Nanobody variants against a Chitinophaga bacilliredoxin

The target is a putative bacilliredoxin of the YphP/YqiW family from Chitinophaga.

Target sequence: MPYSPLLIKPFRDELMDVGVKELLTPEEVDKIMAQDGTTLVVINSVCGCAAGMARPAIRMVMENAGVKKPDRVVSVFAGQDLEATARFRNYIADIPPSSPSIAMFKDRELIYFLPKHRIEGRDAHALAEELTGVFEEFLAV

Starting nanobody sequence: QLQLVESGGGLVQAGGSMRLSCAASRNVRYLITGWHRQAPGKQRELVAKIEGQRTDYADSVKGRFTISRDNTKNTVYLQMNSLKVEDTAVYYCAARFYGAETPYWGQGTQVTVSS

Backbone model:
């Protein structure tokens, strides 16, 4: 059951404030997933490892002007925006659901997937460094 | 589920060569892929791995086996030369996404090396 909008607004704002575009409907998901180029998809969550690790790591990366970034950085909110989240997961149906998680696409191909168990218990700085390395590896060219 | 289908196994005489193939349901260019083998009564062991442009081999196969991939066919290969009886095993293709730790496995293909 989704939480009330007031309780989760800060969790949405944390990402939107740093330029992440929130995808609220299946139609918005389909529009983004049809794009060539590079897309980072953040599967947002109310869980503690999203709050302590995933969202802070995204903020660090997005606020660092020296880091090359994907053409698009978007999110779906697992447990809240149920239809949008389910639609996104159909694009990665061969991967077991986990939230939070982070996926990256290049020219509509999934090239990187970071599941919850690789997020929980980690320092947000370490996650930001991993993401920066992924961007350098896959955004070159 | 990411699908991996091995082929190319069979019977070969010692000193011979054989090429295994692994067809994947996703582009192998963006996967960490490899071959493992399990001989009767033994634990499954890594044989060869591709990660990006890097390859790694078990010591027992270095210089004899070559792992490669063809991104246009979504296929990973294991070229096995100078085969020995001790190379007899079921060979499994493995693949995982960059960032993830848990691999997907094929069903395996039998390689039997006779003297």
């Amino acid at each position: 059951m989704p939480y009330s909008p007031l309780l989760i607004k800060p969790f949405r704002d944390e990402l939107m404030d740093v330029g992440v575009k929130e995808l609220l409907t299946p139609e918005e998901v389909d529009k983004i997933m049809a794009q060539d180029g590079t897309t980072l998809v953040v599967i947002n969550s109310v869980c503690g490892c999203a709050a302590g690790m995933a969202r802070p790591a995204i903020r660090m990366v997005m606020e660092n002007a020296g880091v090359k970034k994907p053409d698009r950085v978007v999110s779906v909110f697992a447990g809240q925006d149920l239809e949008a989240t389910a639609r996104f997961r159909n694009y990665i149906a061969d991967i077991p659901p986990s939230s939070p998680s982070i996926a990256m696409f290049k020219d509509r191909e999934l090239i990187y997937f970071l599941p919850k168990h690789r997020i929980e218990g980690r320092d947000a700085h370490a996650l930001a460094e991993e993401l920066t390395g992924v961007f350098e590896e896959f955004l070159a060219v | 589920q990411l699908q991996l289908v091995e082929s190319g196994g069979g019977l070969v005489q010692a000193g011979g060569s054989m090429r295994l193939s692994c067809a994947a349901s996703r582009n192998v260019r963006y996967l960490i892929t490899g071959w493992h083998r399990q001989a009767p009564g033994k634990q499954r062991e890594l044989v060869a791995k591709i990660e990006g442009q890097r390859t790694d081999y078990a010591d027992s196969v270095k210089g004899r086996f070559t792992i490669s991939r063809d991104n246009t066919k979504n296929t990973v290969y294991l070229q096995m030369n100078s085969l020995k009886v001790e190379d007899t095993a079921v060979y499994y293709c493995a693949a995982r996404f960059y960032g993830a730790e848990t691999p997907y496995w094929g069903q395996g293909t039998q390689v039997t090396v006779s003297s």

Every structure and effect described here comes from computational prediction, not from measurement.

1. After changing the binder's Tyr30 to Leu and Gly99 to Arg, does binding go down? Prediction: Yes, sharply. In the parent sequence, Tyr30 in CDR1 rests against target Glu109 and Ile111, while the backbone of Gly99 in CDR3 hydrogen-bonds to target Arg118. The mutant has no reliable pose. A new arginine may repel Arg118, but the two changes cannot be separated here.

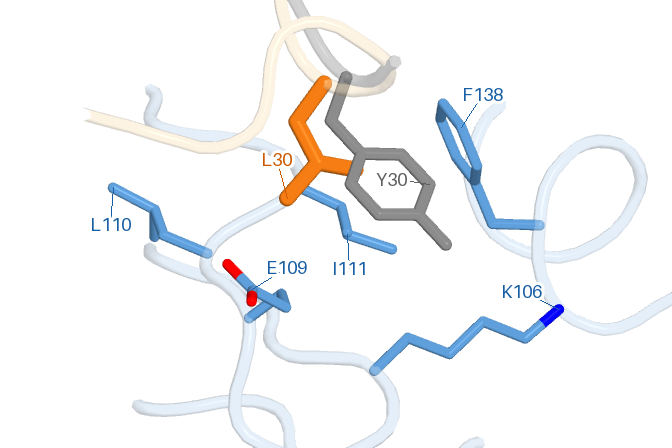
Tyr30 to Leu, overlaid on the parent pose near target Glu109 and Ile111, with the old side chain gray, the new one orange and target residues blue. Here and below, any dashes link polar atoms that lie close in one sampled model; a bond that most other predictions lack is treated as absent in the text.

2. Would Phe97 to Val with Ala100 to Lys be worth keeping in the binder? Prediction: No, binding declines steeply. In CDR3, Phe97 lies against target Ile95 and Leu110, and Ala100 pairs backbone to backbone with target Phe113. The mutant cannot be placed confidently, perhaps because a smaller side chain and an added charge together suit this hydrophobic patch poorly.

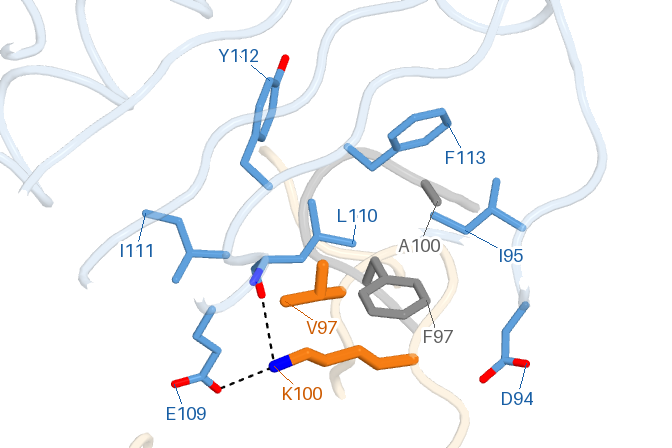
Phe97 to Val and Ala100 to Lys, with target Ile95, Leu110 and Phe113.

3. Should I worry that changing binder Tyr30 to Asp and Tyr98 to Leu might wreck binding? Prediction: Yes, it becomes far worse. Tyr98 in CDR3 contacts target Tyr112 and Phe138 and shares a backbone hydrogen bond with Phe113. No dependable pose emerges. Losing both rings probably costs packing, and Asp30 may repel target Glu109.

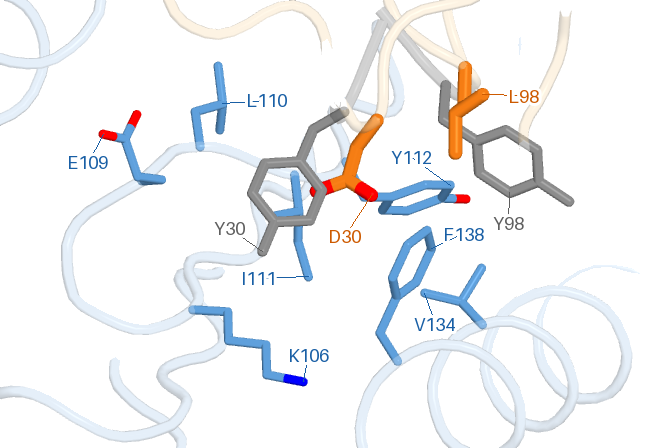
Tyr30 to Asp and Tyr98 to Leu, overlaid on the parent pose near target Glu109, Tyr112 and Phe138.

4. Does binding drop after changing binder Arg26 to Ile and Glu101 to Trp? Prediction: Yes, by a lot. Arg26 in CDR1 touches target Leu110 and forms a salt bridge with Asp94, while Glu101 in CDR3 forms one with target Arg118. Neither replacement carries a charge, which may explain why the mutant finds no convincing fit.

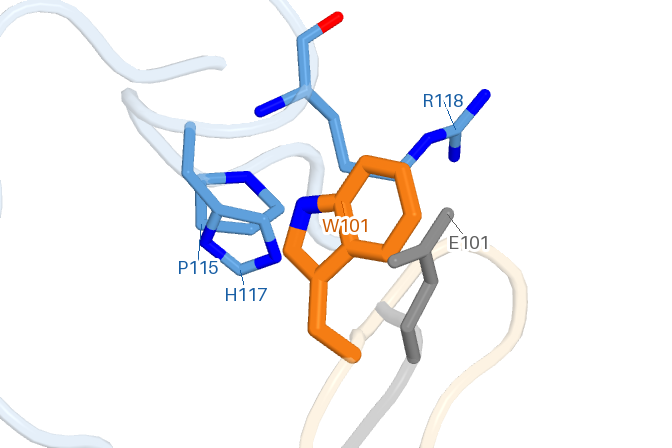
Glu101 to Trp, overlaid on the parent pose near target Pro115, His117 and Arg118.

5. If the binder adopted Asn27 to Leu and Tyr30 to Lys, would they be worth keeping? Prediction: No, binding falls heavily. Asn27 in CDR1 only grazes target Glu109, whereas Tyr30 packs against the target strand. The lost ring is a plausible cause, but the mutant's pose is uncertain and either change could contribute.

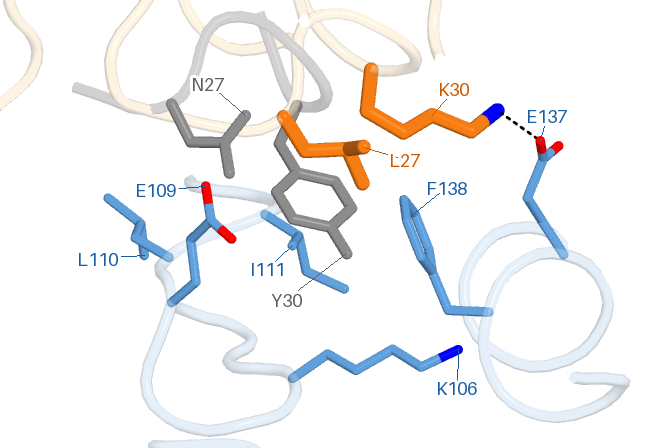
Asn27 to Leu and Tyr30 to Lys, with target Lys106, Glu109 and Ile111.

6. Is there reason to fear changing binder Phe97 to Leu and Gly99 to Trp? Prediction: Yes, binding worsens greatly. Gly99 sits between two binder residues that bond to the backbone of target Phe113. A bulky tryptophan may disrupt that pairing, and Leu97 may cover target Ile95 and Leu110 less well. There is no trustworthy pose to settle this.

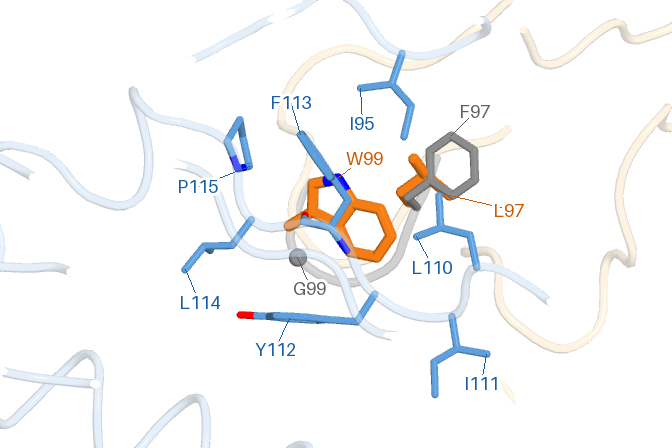
Phe97 to Leu and Gly99 to Trp, overlaid on the parent pose near target Ile95, Leu110 and Phe113.

7. After changing binder Glu101 to Asp, does binding go down? Prediction: No, it goes up instead. The salt bridge to target Arg118 gives way to a hydrogen bond and packing with neighbouring His117. The shorter side chain keeps its charge and seems to fit this target helix better. This mutant becomes the parent sequence.

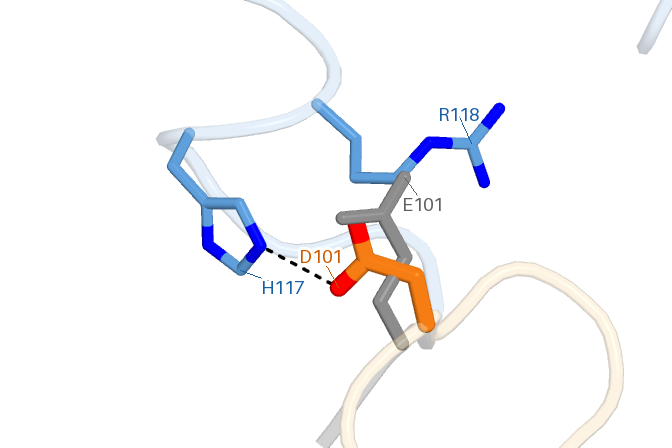
Glu101 to Asp, with target His117 and Arg118.

8. Would Asp101 to Ile be worth keeping in the binder? Prediction: No, binding declines severely. Isoleucine's side chain cannot reproduce the hydrogen bond to target His117, and the mutant has no settled placement. Since both acids are accommodated here, the patch formed by target His117 and Arg118 probably prefers a negative partner.

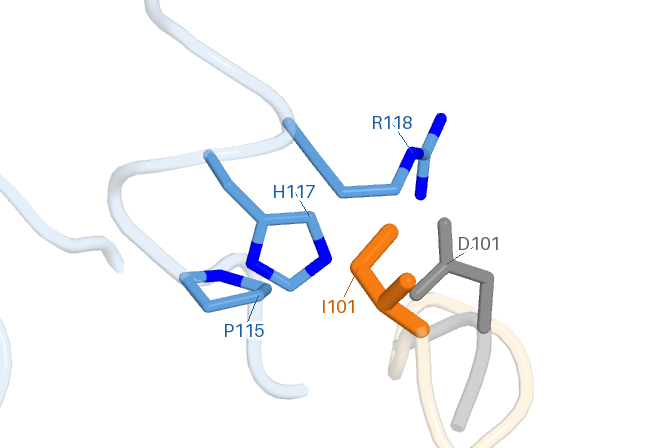
Asp101 to Ile, overlaid on the parent pose near target His117 and Arg118.

9. Should I worry about changing binder Thr102 to Ser? Prediction: Yes, binding worsens. Neither residue makes lasting contact with the target from this CDR3 position, so the contacts do not explain the loss.

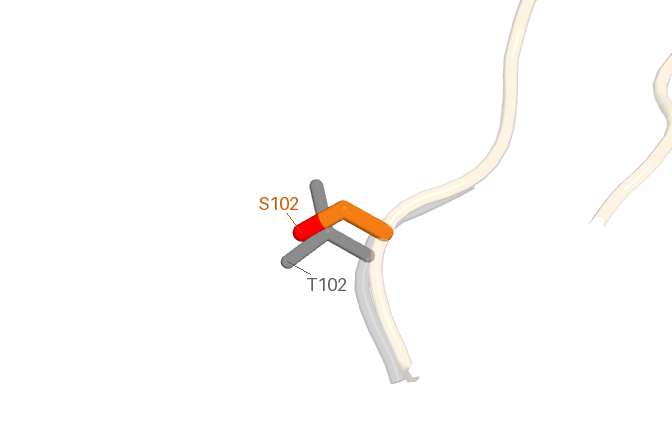
Thr102 to Ser, with no target residue close enough to draw.

10. Does binding fall when the binder's only change is Tyr30 to Leu? Prediction: Yes, sharply. The parent sequence has Tyr30 against target Glu109 and Ile111, while the mutant lacks a reliable pose. This change is damaging even without its companion from mutant 1, suggesting that hydrophobicity alone cannot replace tyrosine's broad ring and longer reach.

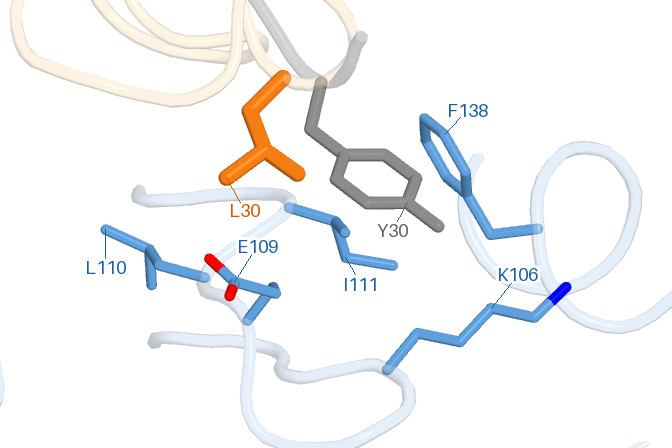
Tyr30 to Leu, with target Glu109, Ile111 and Phe138.

11. If the binder adopted Gly99 to Ala, would it be worth keeping? Prediction: No, binding is much weaker. Gly99 bonds to target Arg118 through its backbone, yet one added methyl group leaves the complex uncertain. The position may lack room for a side chain, or need a backbone shape that glycine adopts most easily.

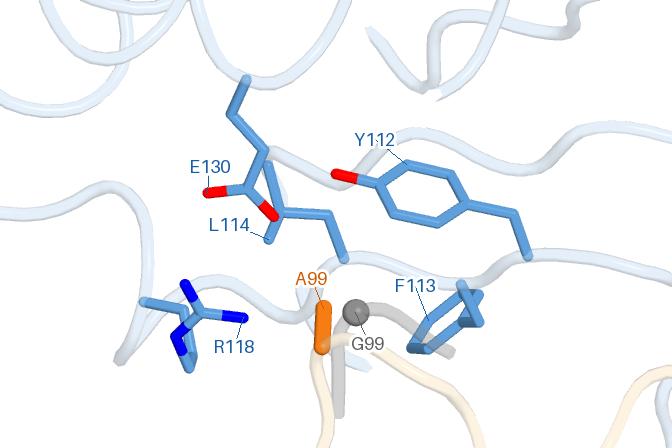
Gly99 to Ala, overlaid on the parent pose near target Tyr112, Leu114 and Arg118.

12. Should I worry that changing binder Phe97 to Thr and Ala100 to Tyr might wreck binding? Prediction: No, the pair should enhance it. Tyr100 keeps the backbone bond to target Phe113 and adds packing against Ile95, Phe113 and Pro115. Thr97 leaves target Ile95 and lies along Leu110, Ile111 and Tyr112. CDR1 adjusts too: Arg26 trades its salt bridge to target Asp94 and its Leu110 packing for a bond to the Leu110 backbone, Asn27 gains a backbone hydrogen bond to target Glu109, and Tyr30 shifts from target Glu109 to Lys106. The new ring plausibly covers more hydrophobic surface, though neither change is tested alone. Both enter the parent sequence.

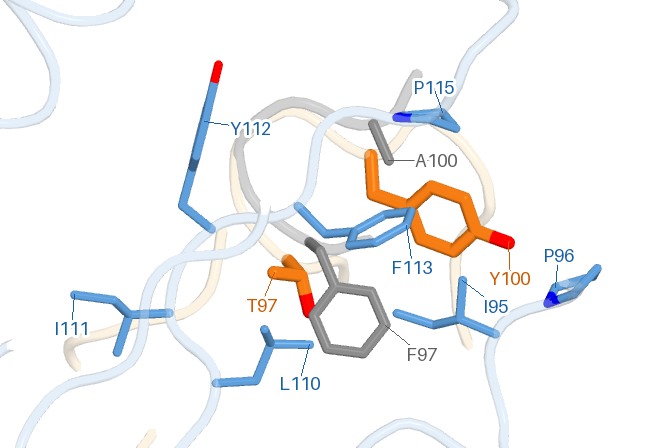
Phe97 to Thr and Ala100 to Tyr, with target Ile95, Leu110, Phe113 and Pro115.

13. After changing binder Tyr100 to Pro and Asp101 to Asn, does binding go down? Prediction: Yes, drastically. Proline has neither an aromatic ring nor a backbone NH to offer target Phe113, and asparagine removes the charge beside target His117. Either could account for the absence of a credible pose.

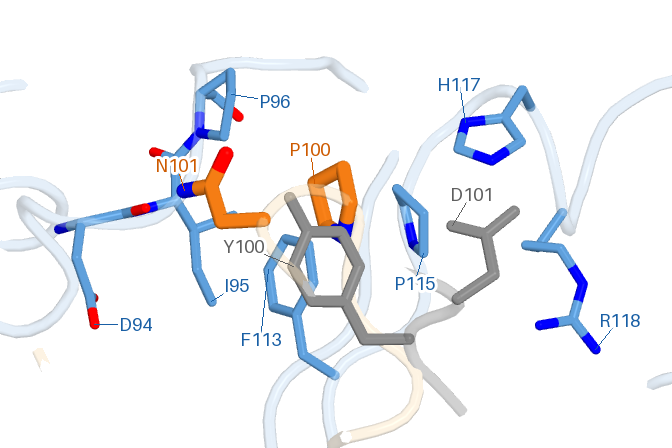
Tyr100 to Pro and Asp101 to Asn, overlaid on the parent pose near target Phe113 and His117.

14. Would Asn27 to Tyr be worth keeping in the binder? Prediction: No, binding declines steeply. In the parent sequence, Asn27 hydrogen-bonds to target Glu109 through both backbone and side chain. The mutant cannot be placed reliably, perhaps because a rigid ring disturbs this close polar fit.

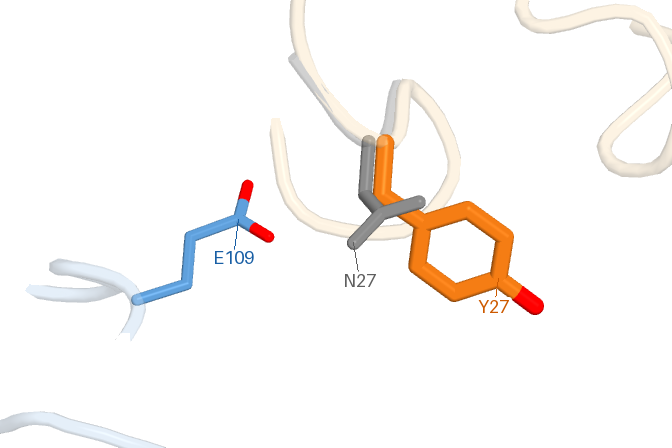
Asn27 to Tyr, overlaid on the parent pose near target Glu109.

15. Is there reason to fear changing binder Arg29 to Ile and Tyr100 to Leu? Prediction: Yes, binding becomes far worse. Arg29 in CDR1 has no persistent target contact, whereas Tyr100 covers target Ile95, Phe113 and Pro115. Leucine may cover that surface poorly, but the pose is unresolved and an indirect role for Arg29 remains possible.

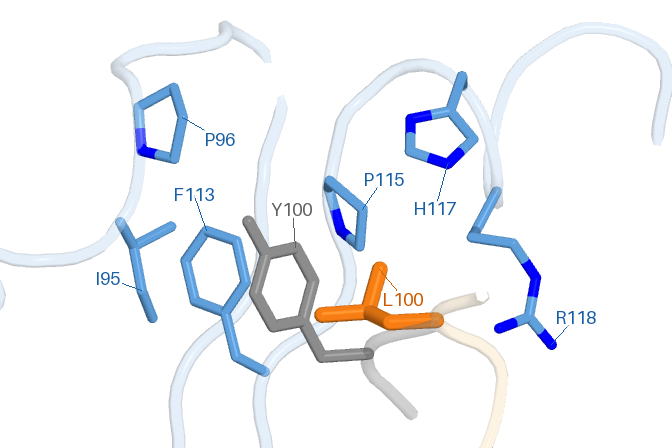
Tyr100 to Leu, overlaid on the parent pose near target Ile95, Phe113 and Pro115.

16. Does binding drop after changing binder Asn27 to Gln and Tyr30 to Thr? Prediction: Yes, greatly. Threonine is probably too short to span target Lys106, Ile111 and Phe138 as Tyr30 does, and glutamine's extra length may misalign the bonds to target Glu109. No convincing pose emerges, and the effects cannot be separated.

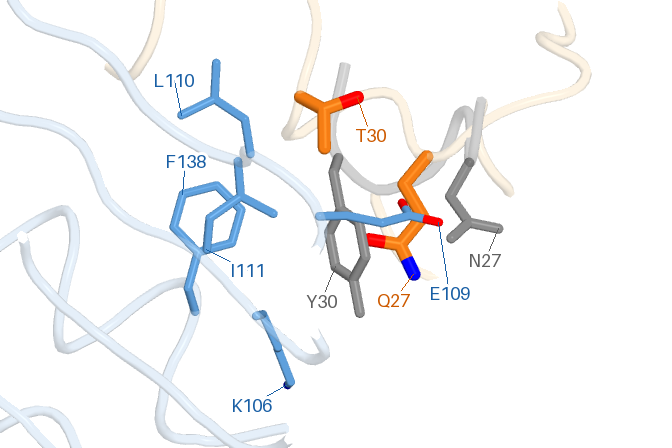
Asn27 to Gln and Tyr30 to Thr, with target Lys106, Glu109, Ile111 and Phe138.

17. If the binder adopted Asn27 to Arg and Thr97 to Tyr, would they be worth keeping? Prediction: Yes, binding improves. Arg27 retains the backbone bond to target Glu109, packs against it, forms salt bridges with Asp107 and Glu109, and bonds to the Lys106 backbone. Tyr97 contacts target Leu110 and Ile111 but no longer Tyr112. Elsewhere, binder Asp101 regains packing on target His117, and binder Arg26 loses its bond to target Leu110. A long, positive side chain seems well matched to this acidic patch, although the credit belongs to the pair. Both join the parent sequence.

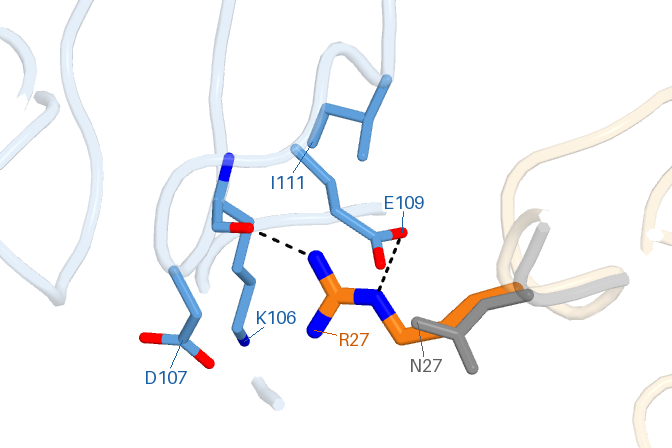
Asn27 to Arg, with target Lys106, Asp107 and Glu109.

18. Should I worry about changing binder Arg26 to Lys and Tyr30 to Leu? Prediction: Yes, binding worsens severely. Arg26 rests against target Glu109, which Lys26 scarcely reaches. Leu30 keeps target Ile111 and Phe138 but loses Lys106. Shorter reach may matter at both positions, and the result agrees with mutant 10.

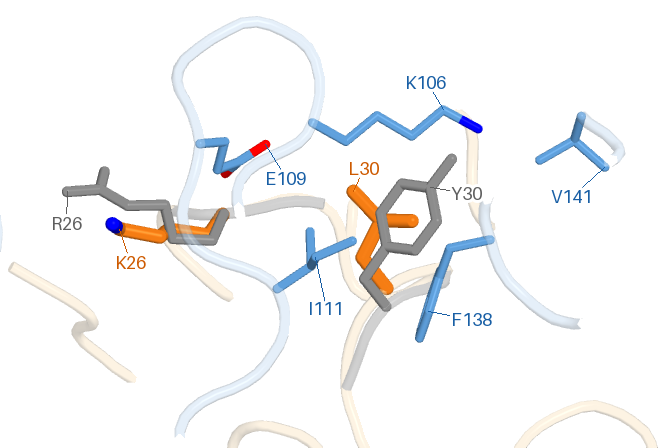
Arg26 to Lys and Tyr30 to Leu, with target Lys106, Glu109, Ile111 and Phe138.

The best design overall is mutant 17, which has a confidently modelled interface and is predicted to bind far better than the start. Relative to that start, it carries Asn27 to Arg, Phe97 to Tyr, Ala100 to Tyr and Glu101 to Asp.

Final sequence: QLQLVESGGGLVQAGGSMRLSCAASRRVRYLITGWHRQAPGKQRELVAKIEGQRTDYADSVKGRFTISRDNTKNTVYLQMNSLKVEDTAVYYCAARYYGYDTPYWGQGTQVTVSS

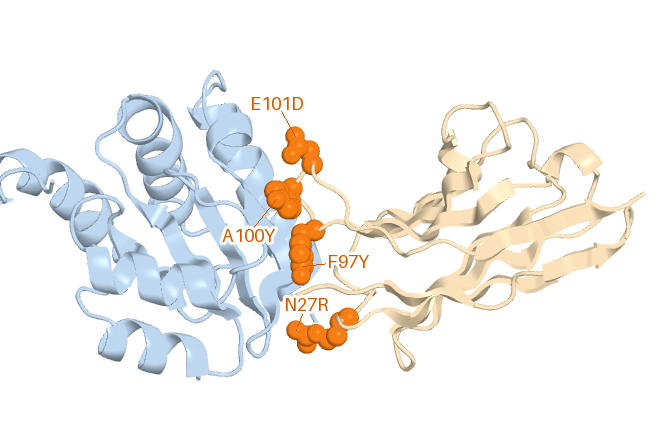
The whole final complex, with the target pale blue, the binder pale orange and side chains that differ from the start as orange spheres.

What does this target want from a binder? The predictions favor a CDR3 that pairs its backbone with the target strand at Phe113 and covers the nearby hydrophobic surface with rings. Binder Tyr98 meets target Tyr112 and Phe138, binder Tyr100 meets target Ile95, Phe113 and Pro115, and glycine is preferred between them. Binder position 97 seems more tolerant, with Phe, Thr and Tyr each contacting target Leu110.

Around this core, the predictions favor binder Tyr30 against target Lys106, Ile111 and Phe138, a short acid at binder position 101 beside target His117, and arginine at binder position 27 facing target Asp107 and Glu109. Binder Arg26 also touches target Glu109, while binder Gln1 and Tyr104 meet target Asp94. Support for Arg27, Tyr97 and Tyr100 comes only from paired changes.

The clearest binder changes to avoid are those predicted to do great harm alone: Tyr30 to Leu, Gly99 to Ala, Asp101 to Ile and Asn27 to Tyr. The smaller predicted loss from Thr102 to Ser suggests care even where a residue has no steady contact with the target.